Design review of an antibody Fv against ThiS

The starting design was an antibody Fv modelled against the strands and adjoining loops of ThiS, a thiamine biosynthesis protein from Burkholderiales. Every structure and binding outcome described here was computed, and none was measured.

Target sequence: MRVIVNQIAKEVSDGSTIDDVLLLIDAKPPFAVAINYEFVPKTRHAEEVLREGDEMEVISPVTGG

Starting design: VH: EVQLQESGTELVKPGASVKISCKASGYTFTLYNMHWVKQRPEQGLEWIGYINPYDGYTKYNEKFKVKATLTADQSSSTAYMQLNSLTSEDSAVYFCKRQEKPSSGGSYWGQGTTLTVSS VL: DIELTQSPSSLSASLGGKVTITCKASQDIIIFLGWYQHKPGKGPRLLIHYANRLQPGIPSRFRGSGSGRDYSFSISNLEGGDIATYYCLQQYNSPTFGGGTKLEIK

The predicted pose of the binder on its target:
Amino acid sequence: MRVIVNQIAKEVSDGSTIDDVLLLIDAKPPFAVAINYEFVPKTRHAEEVLREGDEMEVISPVTGG
Amino acid sequence: EVQLQESGTELVKPGASVKISCKASGYTFTLYNMHWVKQRPEQGLEWIGYINPYDGYTKYNEKFKVKATLTADQSSSTAYMQLNSLTSEDSAVYFCKRQEKPSSGGSYWGQGTTLTVSS
Amino acid sequence: DIELTQSPSSLSASLGGKVTITCKASQDIIIFLGWYQHKPGKGPRLLIHYANRLQPGIPSRFRGSGSGRDYSFSISNLEGGDIATYYCLQQYNSPTFGGGTKLEIK
Repeated sequence: MRVIVNQIAKEVSDGSTIDDVLLLIDAKPPFAVAINYEFVPKTRHAEEVLREGDEMEVISPVTGG
Repeated sequence: EVQLQESGTELVKPGASVKISCKASGYTFTLYNMHWVKQRPEQGLEWIGYINPYDGYTKYNEKFKVKATLTADQSSSTAYMQLNSLTSEDSAVYFCKRQEKPSSGGSYWGQGTTLTVSS
Repeated sequence: DIELTQSPSSLSASLGGKVTITCKASQDIIIFLGWYQHKPGKGPRLLIHYANRLQPGIPSRFRGSGSGRDYSFSISNLEGGDIATYYCLQQYNSPTFGGGTKLEIK
């Protein structure tokens, strides 16, 4: 399935979670994650399953703005 | 084209229940959460909750957790909101709203369902 | 629930002018705040998300800023089509709307 991560299209396996995508992009803490404008807390990253066309934003808390 | 068609205007008695429908067309129903919003002139907009029609997962505003029950039927591409134990405070316009995705670019709302709870 | 205090509740301004609306959150919401335009007879339209990111097709005279608890939204070069009610919305936890700002243009 196709998802968008930090404005770049990625092909991922069906059933991929936020954690699977974070691993794919080698994301380094600290960060915040949003799916389609909505913040997703870290406790949900292993459970939140992405759907076709979802947009994930990995945000550094210190970059603000 | 994306359309959300809500059920018509409802006039109900206090203490009753109502079930408002939102039929989706023009897109893959299971790919987008369906949100519900309450509008009253003096109160503005209040978010009620959403349902993920793929797996049935729901999330509610605590204010509405007892008042509202959200369901979805994949086979008819229809989301539902049931409101229970109606009072005059429940008289409002209720919108269904498709989850926005940055790449899709659009905001898609139902036409609104006017609910009047008569004393 | 996260409370959004939106100010002012109403505004009157001139064509070609500028207005600024503020939204204060009851807790830190990082940048998970959006701004909506709501015209009578239509559903609300998303203008800005993630505090300052403009939606595709929205003119750059709409601007947003802020982080943490304090956010602002401005419209420059006001046009008659900007007559609407504007809402902030937080999507950090259990989405909530600000009280709204009714804009009139003279």

Numbering is sequential along each chain. Antibody residues are marked VH or VL, and all others belong to the target.

VL covered a largely hydrophobic surface, with VL Phe32 against Ala34, Phe39 and Ile59, and VL Tyr92 also against Phe39. Target Tyr37 lay among VL Leu46, VL His49, VL Tyr50 and VL Gln55, while VL Arg53 formed a salt bridge with Glu57. VH took the more polar side. Its third loop ran past Asn36, Tyr37, Asp54 and Glu55, and its first two loops hydrogen-bonded to Arg51.

1. VH Tyr50Gln versus the starting design: the predicted advantage went to the variant, which became the best design so far. Both side chains, in the second VH loop, only grazed Glu38. The gains lay elsewhere, as VH Tyr57 settled against Arg44 and VL Gln91 against Glu38. Replacing a rigid ring with a slimmer amide may have let these neighbours move closer.

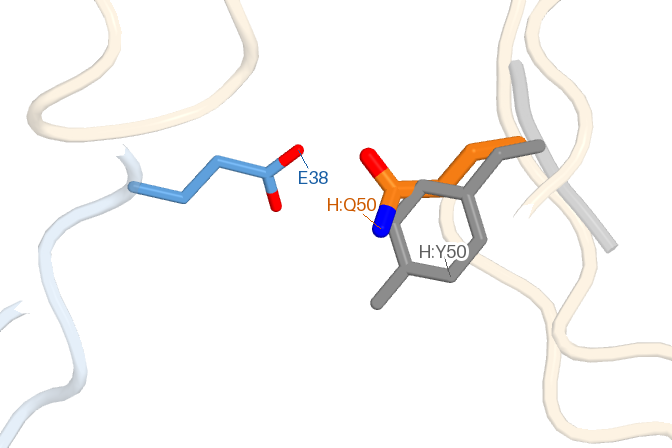
VH Tyr50Gln beside target Glu38, with the old side chain in gray, the new one in orange and the target in blue. The close-ups each come from a single predicted structure, whose polar contacts are dashed; the discussion ignores those that don't recur across predictions.

2. VH Thr30Asn/VL Ile31Leu was predicted to reduce binding and was not kept. VH residue 30 held its hydrogen bond to Arg51, which came from the backbone and needed no particular side chain. In the first VL loop, leucine lost the contact that isoleucine had made with Ile59, although VL Phe32 gained one with Glu38. Leucine's different branching may have fitted less well, but neither change was tried alone.

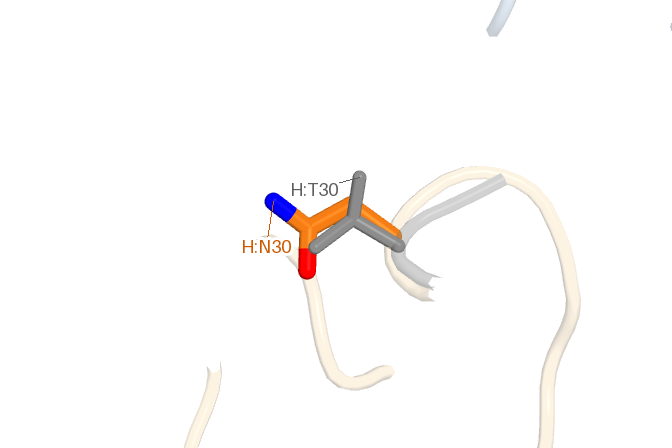
VH Thr30Asn, with no target residue near enough to be drawn.

3. For the VH Leu31Arg variant, predicted affinity declined sharply, and leucine stayed. It had rested against Glu52 from the first VH loop. With arginine, the complex could not be placed reliably, so there were no new contacts to interpret. A positive charge might seem suited to a glutamate, but Arg51 was next door, and repulsion or crowding is a possible explanation.

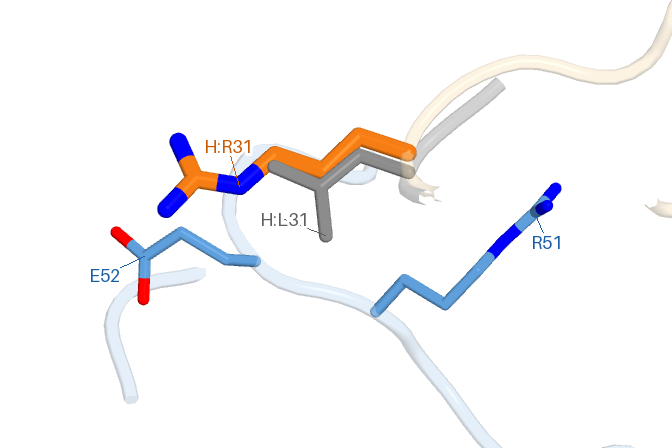
VH Leu31Arg with target Arg51 and Glu52.

4. The modelled grip of the VL Tyr50Arg variant loosened, and the change was dropped. Tyrosine, in the second VL loop, had lain against Ala34, Tyr37 and Glu57 and hydrogen-bonded to the Tyr37 backbone. Arginine exchanged these for a salt bridge with Glu57 and contact with Ile59. The charge pair apparently could not replace the ring's broad surface, perhaps because Glu57 already had a partner in VL Arg53.

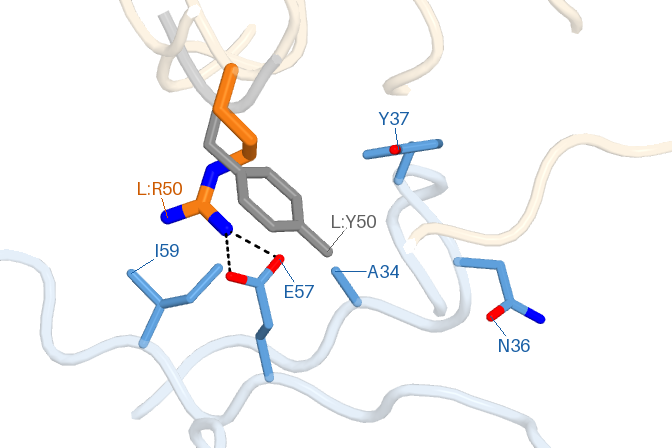
VL Tyr50Arg with target Ala34, Tyr37, Glu57 and Ile59.

5. Predicted affinity following VH Ser103Lys/VL Ile31Leu turned out lower, so neither change was kept. In the best design so far, this serine in the third VH loop hydrogen-bonded to the Gly53 backbone. Lysine instead lay along Ile4 and Glu55, bonding to the latter through its own backbone without forming a salt bridge. VL Leu31 again failed to hold Ile59, a loss shared with step 2, so the lysine's own effect was unclear.

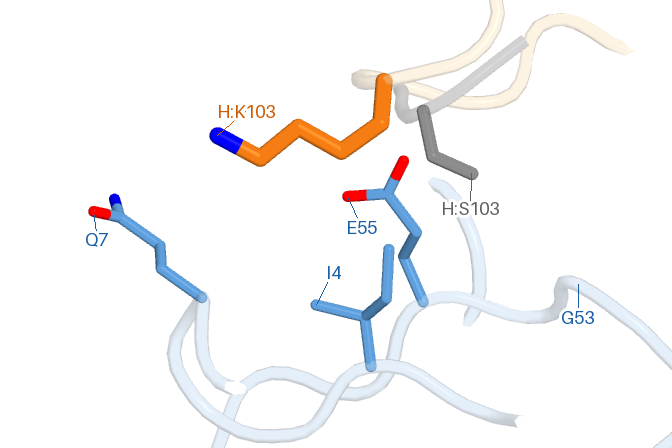
VH Ser103Lys with target Ile4, Gln7, Gly53 and Glu55.

6. VH Ser103Lys/VL Tyr50Leu versus the best design so far: the prediction favored the existing design, which stayed. Lysine gave up the serine's bond to Gly53 and reached only Ile4. Leucine kept contact with Glu57 but lost Ala34 and Tyr37. Taken with step 4, this suggested that a flat ring suited VL position 50 better than an aliphatic side chain, although the lysine may have shared the cost.

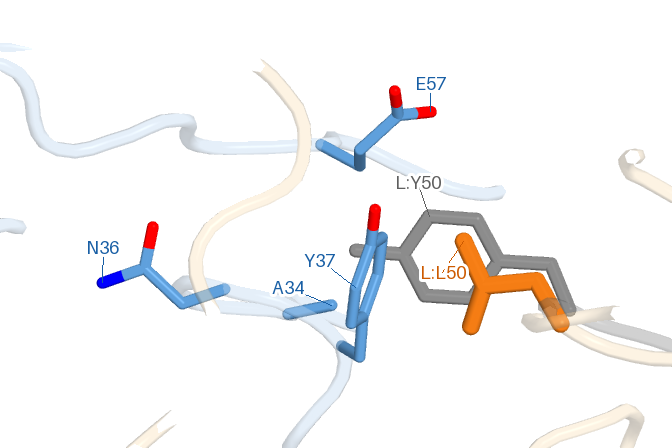
VL Tyr50Leu with target Ala34, Asn36, Tyr37 and Glu57.

7. VH Leu31Ile/Asn52Pro/Lys101Arg was predicted to do essentially nothing to binding and was not carried forward. Isoleucine only brushed Glu52, and proline could not make the asparagine's hydrogen bond to Arg51. Arginine preserved the lysine's salt bridge with Asp54, added a hydrogen bond to Asn36 and bonded to the backbone of Gly53 in place of Glu52. Elsewhere, VH Tyr54 met Arg51, while VH Thr30 let go of Arg51 and VH Tyr57 of Arg44. Gains and losses may have cancelled, so the tie did not show that each change was harmless.

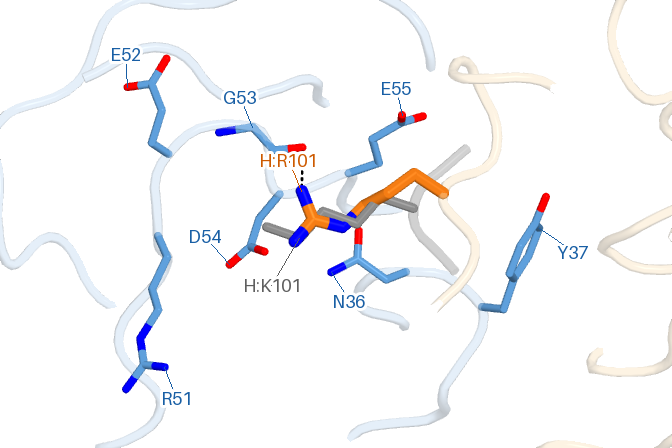
VH Lys101Arg with target Asn36, Glu52, Gly53 and Asp54 among the residues drawn.

8. The computed grip of the VH Asn52Gly/Ser103Gly variant loosened, and it was set aside. Asparagine had hydrogen-bonded to Arg51 and serine to the Gly53 backbone, whereas neither glycine kept a consistent contact. Removing those polar groups probably accounted for some of the loss, and glycine may also have made the second and third VH loops more flexible.

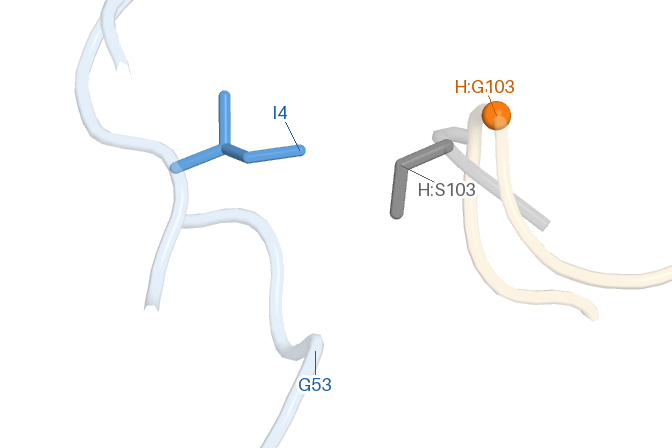
VH Ser103Gly with target Ile4 and Gly53.

9. For the VH Thr30Lys/VL Tyr50Phe/VL Tyr92Phe variant, predicted affinity improved, and all three changes were carried forward. VL Phe50 lost the hydrogen bond to the Tyr37 backbone but still covered Ala34, Tyr37 and Glu57, and now reached Ile59. VL Phe92 stayed against Phe39, and VH Lys30 kept the backbone bond to Arg51. VH Gln99 gained hydrogen bonds to Asn36 and Arg51, and VH Tyr54 met Arg51, while VH Lys101 lost its salt bridge with Asp54 and VL Gln91 its contact with Glu38. The rings seemed to matter more than their hydroxyls, but no single change could be credited.

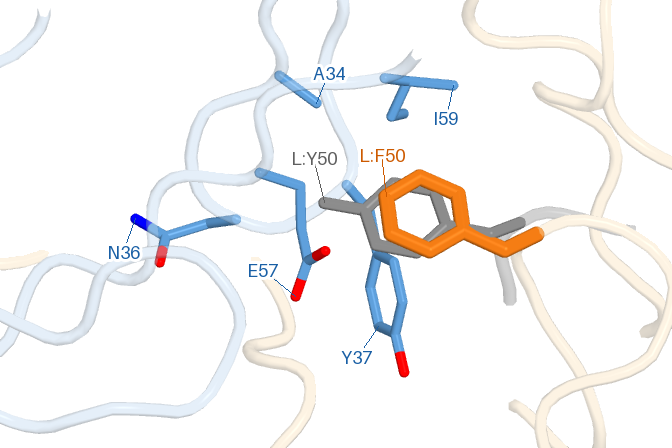
VL Tyr50Phe with target Ala34, Tyr37, Glu57 and Ile59.

10. Modelled affinity following VH Lys101Leu/Pro102Asn turned out much lower, and the pair was dropped. Lysine had touched Asn36 and bonded to the Gly53 backbone, while proline had fitted against Asn36, Tyr37 and Glu55. The replacements still reached the latter three and made new bonds through their backbones, but the Gly53 bond disappeared. VH Lys30 and VH Tyr54 also lost Arg51, and VH Gln99 lost a bond to Glu38. Removing a positive charge near acidic residues, together with proline's rigidity, may have reshaped the loop and disturbed its neighbours.

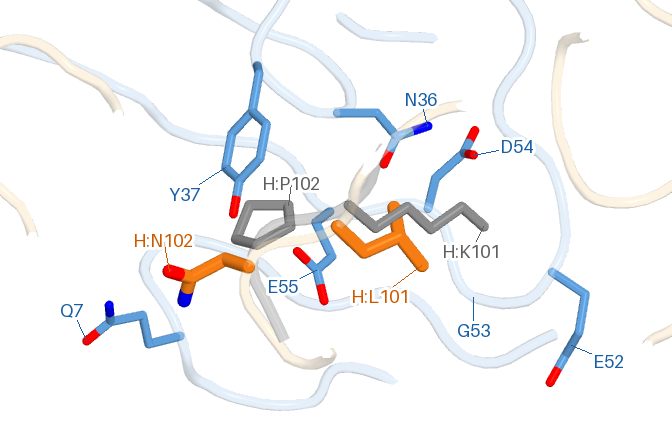
VH Lys101Leu/Pro102Asn with target Asn36, Tyr37, Gly53 and Glu55 among the residues drawn.

11. VH Lys30Met/VL Gln91Asn versus the best design so far: the predicted advantage went to the variant, and both changes were kept. Methionine made the same backbone bond to Arg51 as threonine, asparagine and lysine had. In the third VL loop, glutamine had shared a main-chain hydrogen bond with Phe39, whereas asparagine bonded to the Tyr37 backbone. The shorter amide may have suited that backbone, which had lost a partner in step 9, though a contribution from methionine could not be excluded.

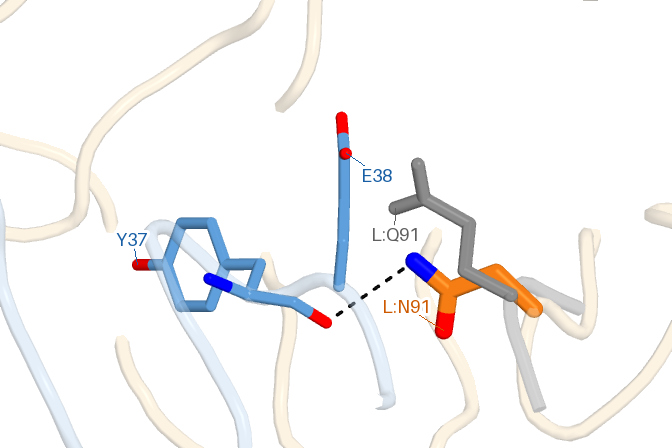
VL Gln91Asn with target Tyr37 and Glu38.

12. VH Ser103Asn/VL His49Arg was predicted to reduce binding greatly and was not kept. Serine by then bonded to Glu55 through both backbone and side chain, while asparagine merely skimmed Ile4. Arginine, in the VL framework, stayed against Tyr37 as histidine had and added a salt bridge with Glu55. Other contacts shifted both ways, with VH Leu31 losing Glu52 and VH Gln99 losing its bond to Arg51. As in step 4, a new salt bridge apparently did not repay the contacts lost.

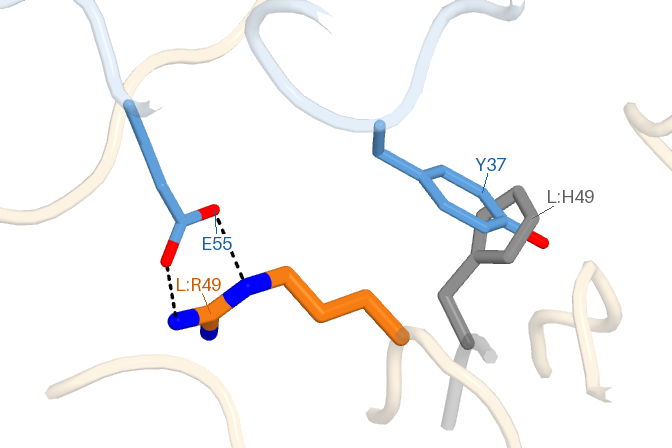
VL His49Arg with target Tyr37 and Glu55.

13. For the VH Gln50Tyr/VH Glu100Asp/VL Pro95Tyr variant, predicted affinity declined, and the best design so far stood. VH Gln50 had by this stage acquired a hydrogen bond to Glu38, which the restored tyrosine hardly reached. Aspartate, in the third VH loop, rested on Tyr37, where glutamate had only brushed Asn36 and Tyr37. VL Tyr95 met Glu38, whereas proline had made no lasting contact. The added contacts may have been worth less than the lost hydrogen bond.

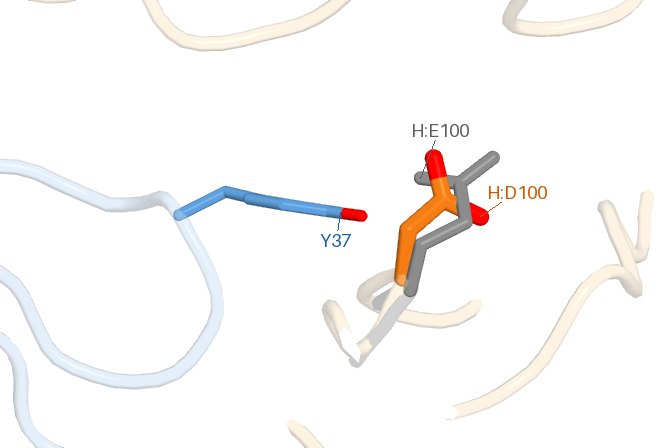
VH Glu100Asp with target Tyr37.

14. The modelled grip of the VH Gln50Tyr/Glu100Asp variant loosened greatly, and it was dropped. Tyrosine again gave up the glutamine's bond to Glu38, and aspartate again met Tyr37. This time VH Asn33 and VH Gln99 lost their bonds to Glu38 too, and VH Gln99 its bond to Asn36, although VH Lys101 regained its salt bridge with Asp54. The likely cost was disruption of the polar network around Glu38. The milder outcome of step 13 suggested that VL Tyr95 had partly compensated in this background.

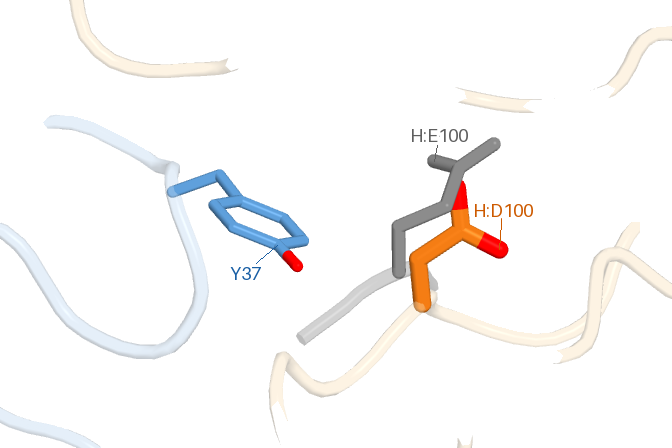
VH Glu100Asp beside target Tyr37.

15. Predicted affinity following VH Glu100Asp/Ser107Thr turned out much lower, and neither change was kept. VH position 107 had no stable contact as either serine or threonine. Aspartate once more settled on Tyr37, while hydrogen bonds vanished between VH Asn33 and Glu38, VH Gln99 and Asn36, and VL Asn91 and the Tyr37 backbone. Every variant with the shorter acid fared worse, hinting that VH Glu100 supported the loop's shape, but the change was never isolated.

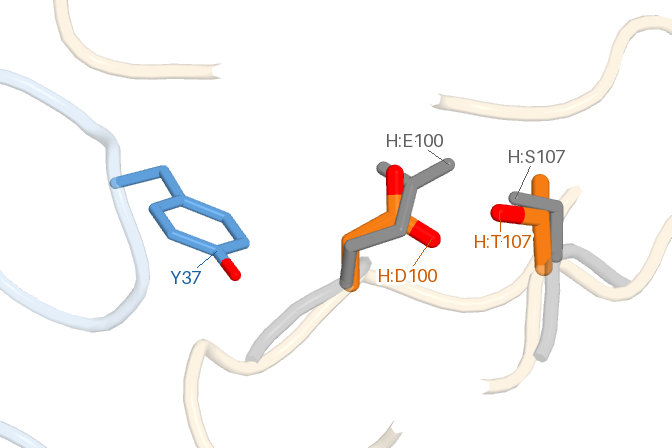
VH Glu100Asp/Ser107Thr with target Tyr37.

16. VH His35Gly versus the best design so far: the predicted advantage lay heavily with the existing design, so histidine stayed. At the end of the first VH loop, it had hydrogen-bonded to Glu38, which glycine could not reach. VH Asn33 also lost Glu38 and VH Gln99 lost Asn36, and new contacts from VH Lys101 to Glu52 and Asp54 did not compensate. Histidine probably both bound the carboxylate and braced the neighbouring side chains.

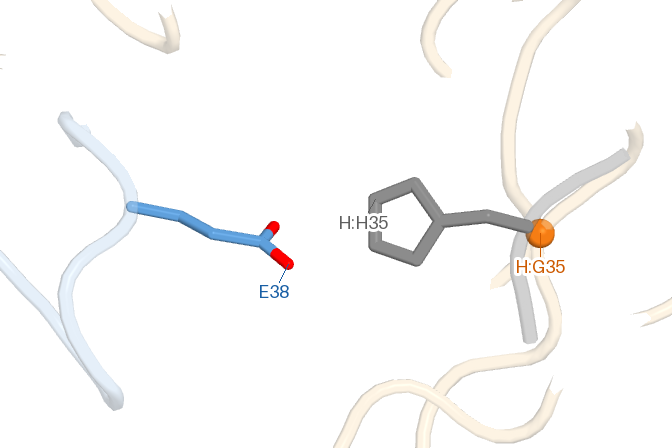
VH His35Gly with target Glu38.

17. VL Pro95Tyr was predicted to reduce binding greatly and was not kept. Proline, in the third VL loop, had no regular contact with the target. Tyrosine lay against Glu38 and hydrogen-bonded to it, but VH Asn33 lost its own bond there. The ring may have intruded on a site that was already well supplied, or the loop may have needed proline's constraint. Intrusion would fit step 13, where tyrosine seemed to help once the Glu38 network had been weakened.

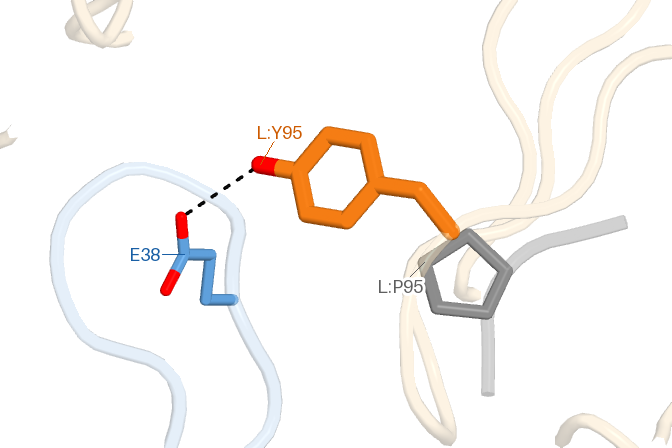
VL Pro95Tyr with target Glu38.

The best design overall came from step 11 and differed from the start by VH Thr30Met/Tyr50Gln and VL Tyr50Phe/Gln91Asn/Tyr92Phe. It was predicted to bind far better than the starting design, with a confidently modelled interface.

Final design: VH: EVQLQESGTELVKPGASVKISCKASGYTFMLYNMHWVKQRPEQGLEWIGQINPYDGYTKYNEKFKVKATLTADQSSSTAYMQLNSLTSEDSAVYFCKRQEKPSSGGSYWGQGTTLTVSS VL: DIELTQSPSSLSASLGGKVTITCKASQDIIIFLGWYQHKPGKGPRLLIHFANRLQPGIPSRFRGSGSGRDYSFSISNLEGGDIATYYCLQNFNSPTFGGGTKLEIK

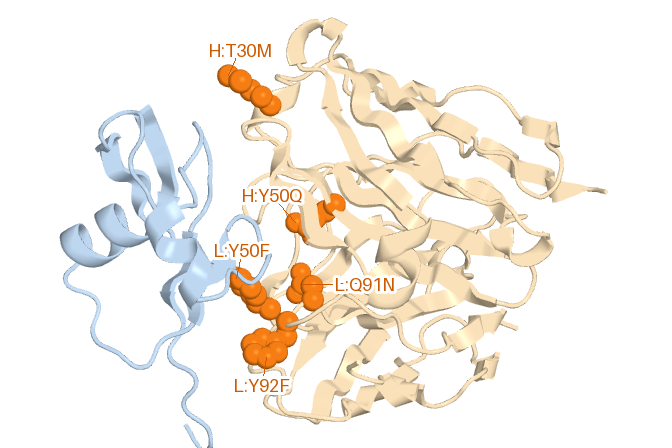
The whole final complex, with the target in pale blue, the antibody in pale orange and the side chains that differ from the start as orange spheres.

The predictions favored a network of hydrogen-bond donors around target Glu38, supplied by VH Asn33, VH His35, VH Gln50 and VH Gln99, with the clearest evidence for the histidine. The network extended to Asn36 and Arg51, the latter also held by VH Asn52, VH Tyr54 and the backbone of VH residue 30, where several side chains preserved the bond. Along the acidic stretch from Glu52 to Glu55, the favored design kept hydrophobic VH Leu31, positively charged VH Lys101, rigid VH Pro102 and small, polar VH Ser103.

Over Ala34, Tyr37, Phe39 and Ile59, the predictions favored aromatic and hydrophobic cover. VL position 50 did best with a ring, and phenylalanine sufficed there and at VL position 92, alongside VL Ile31 and VL Phe32. VL Asn91 supplied a short amide for the Tyr37 backbone.

They disfavored arginine at VH position 31 or VL position 50, glycine in place of polar contact residues, and added bulk beside an already satisfied Glu38. Variants that shortened VH Glu100 also fared poorly, despite its slight contact with the target. A new salt bridge or hydrogen bond was no assurance of stronger predicted binding when the surrounding contacts gave way.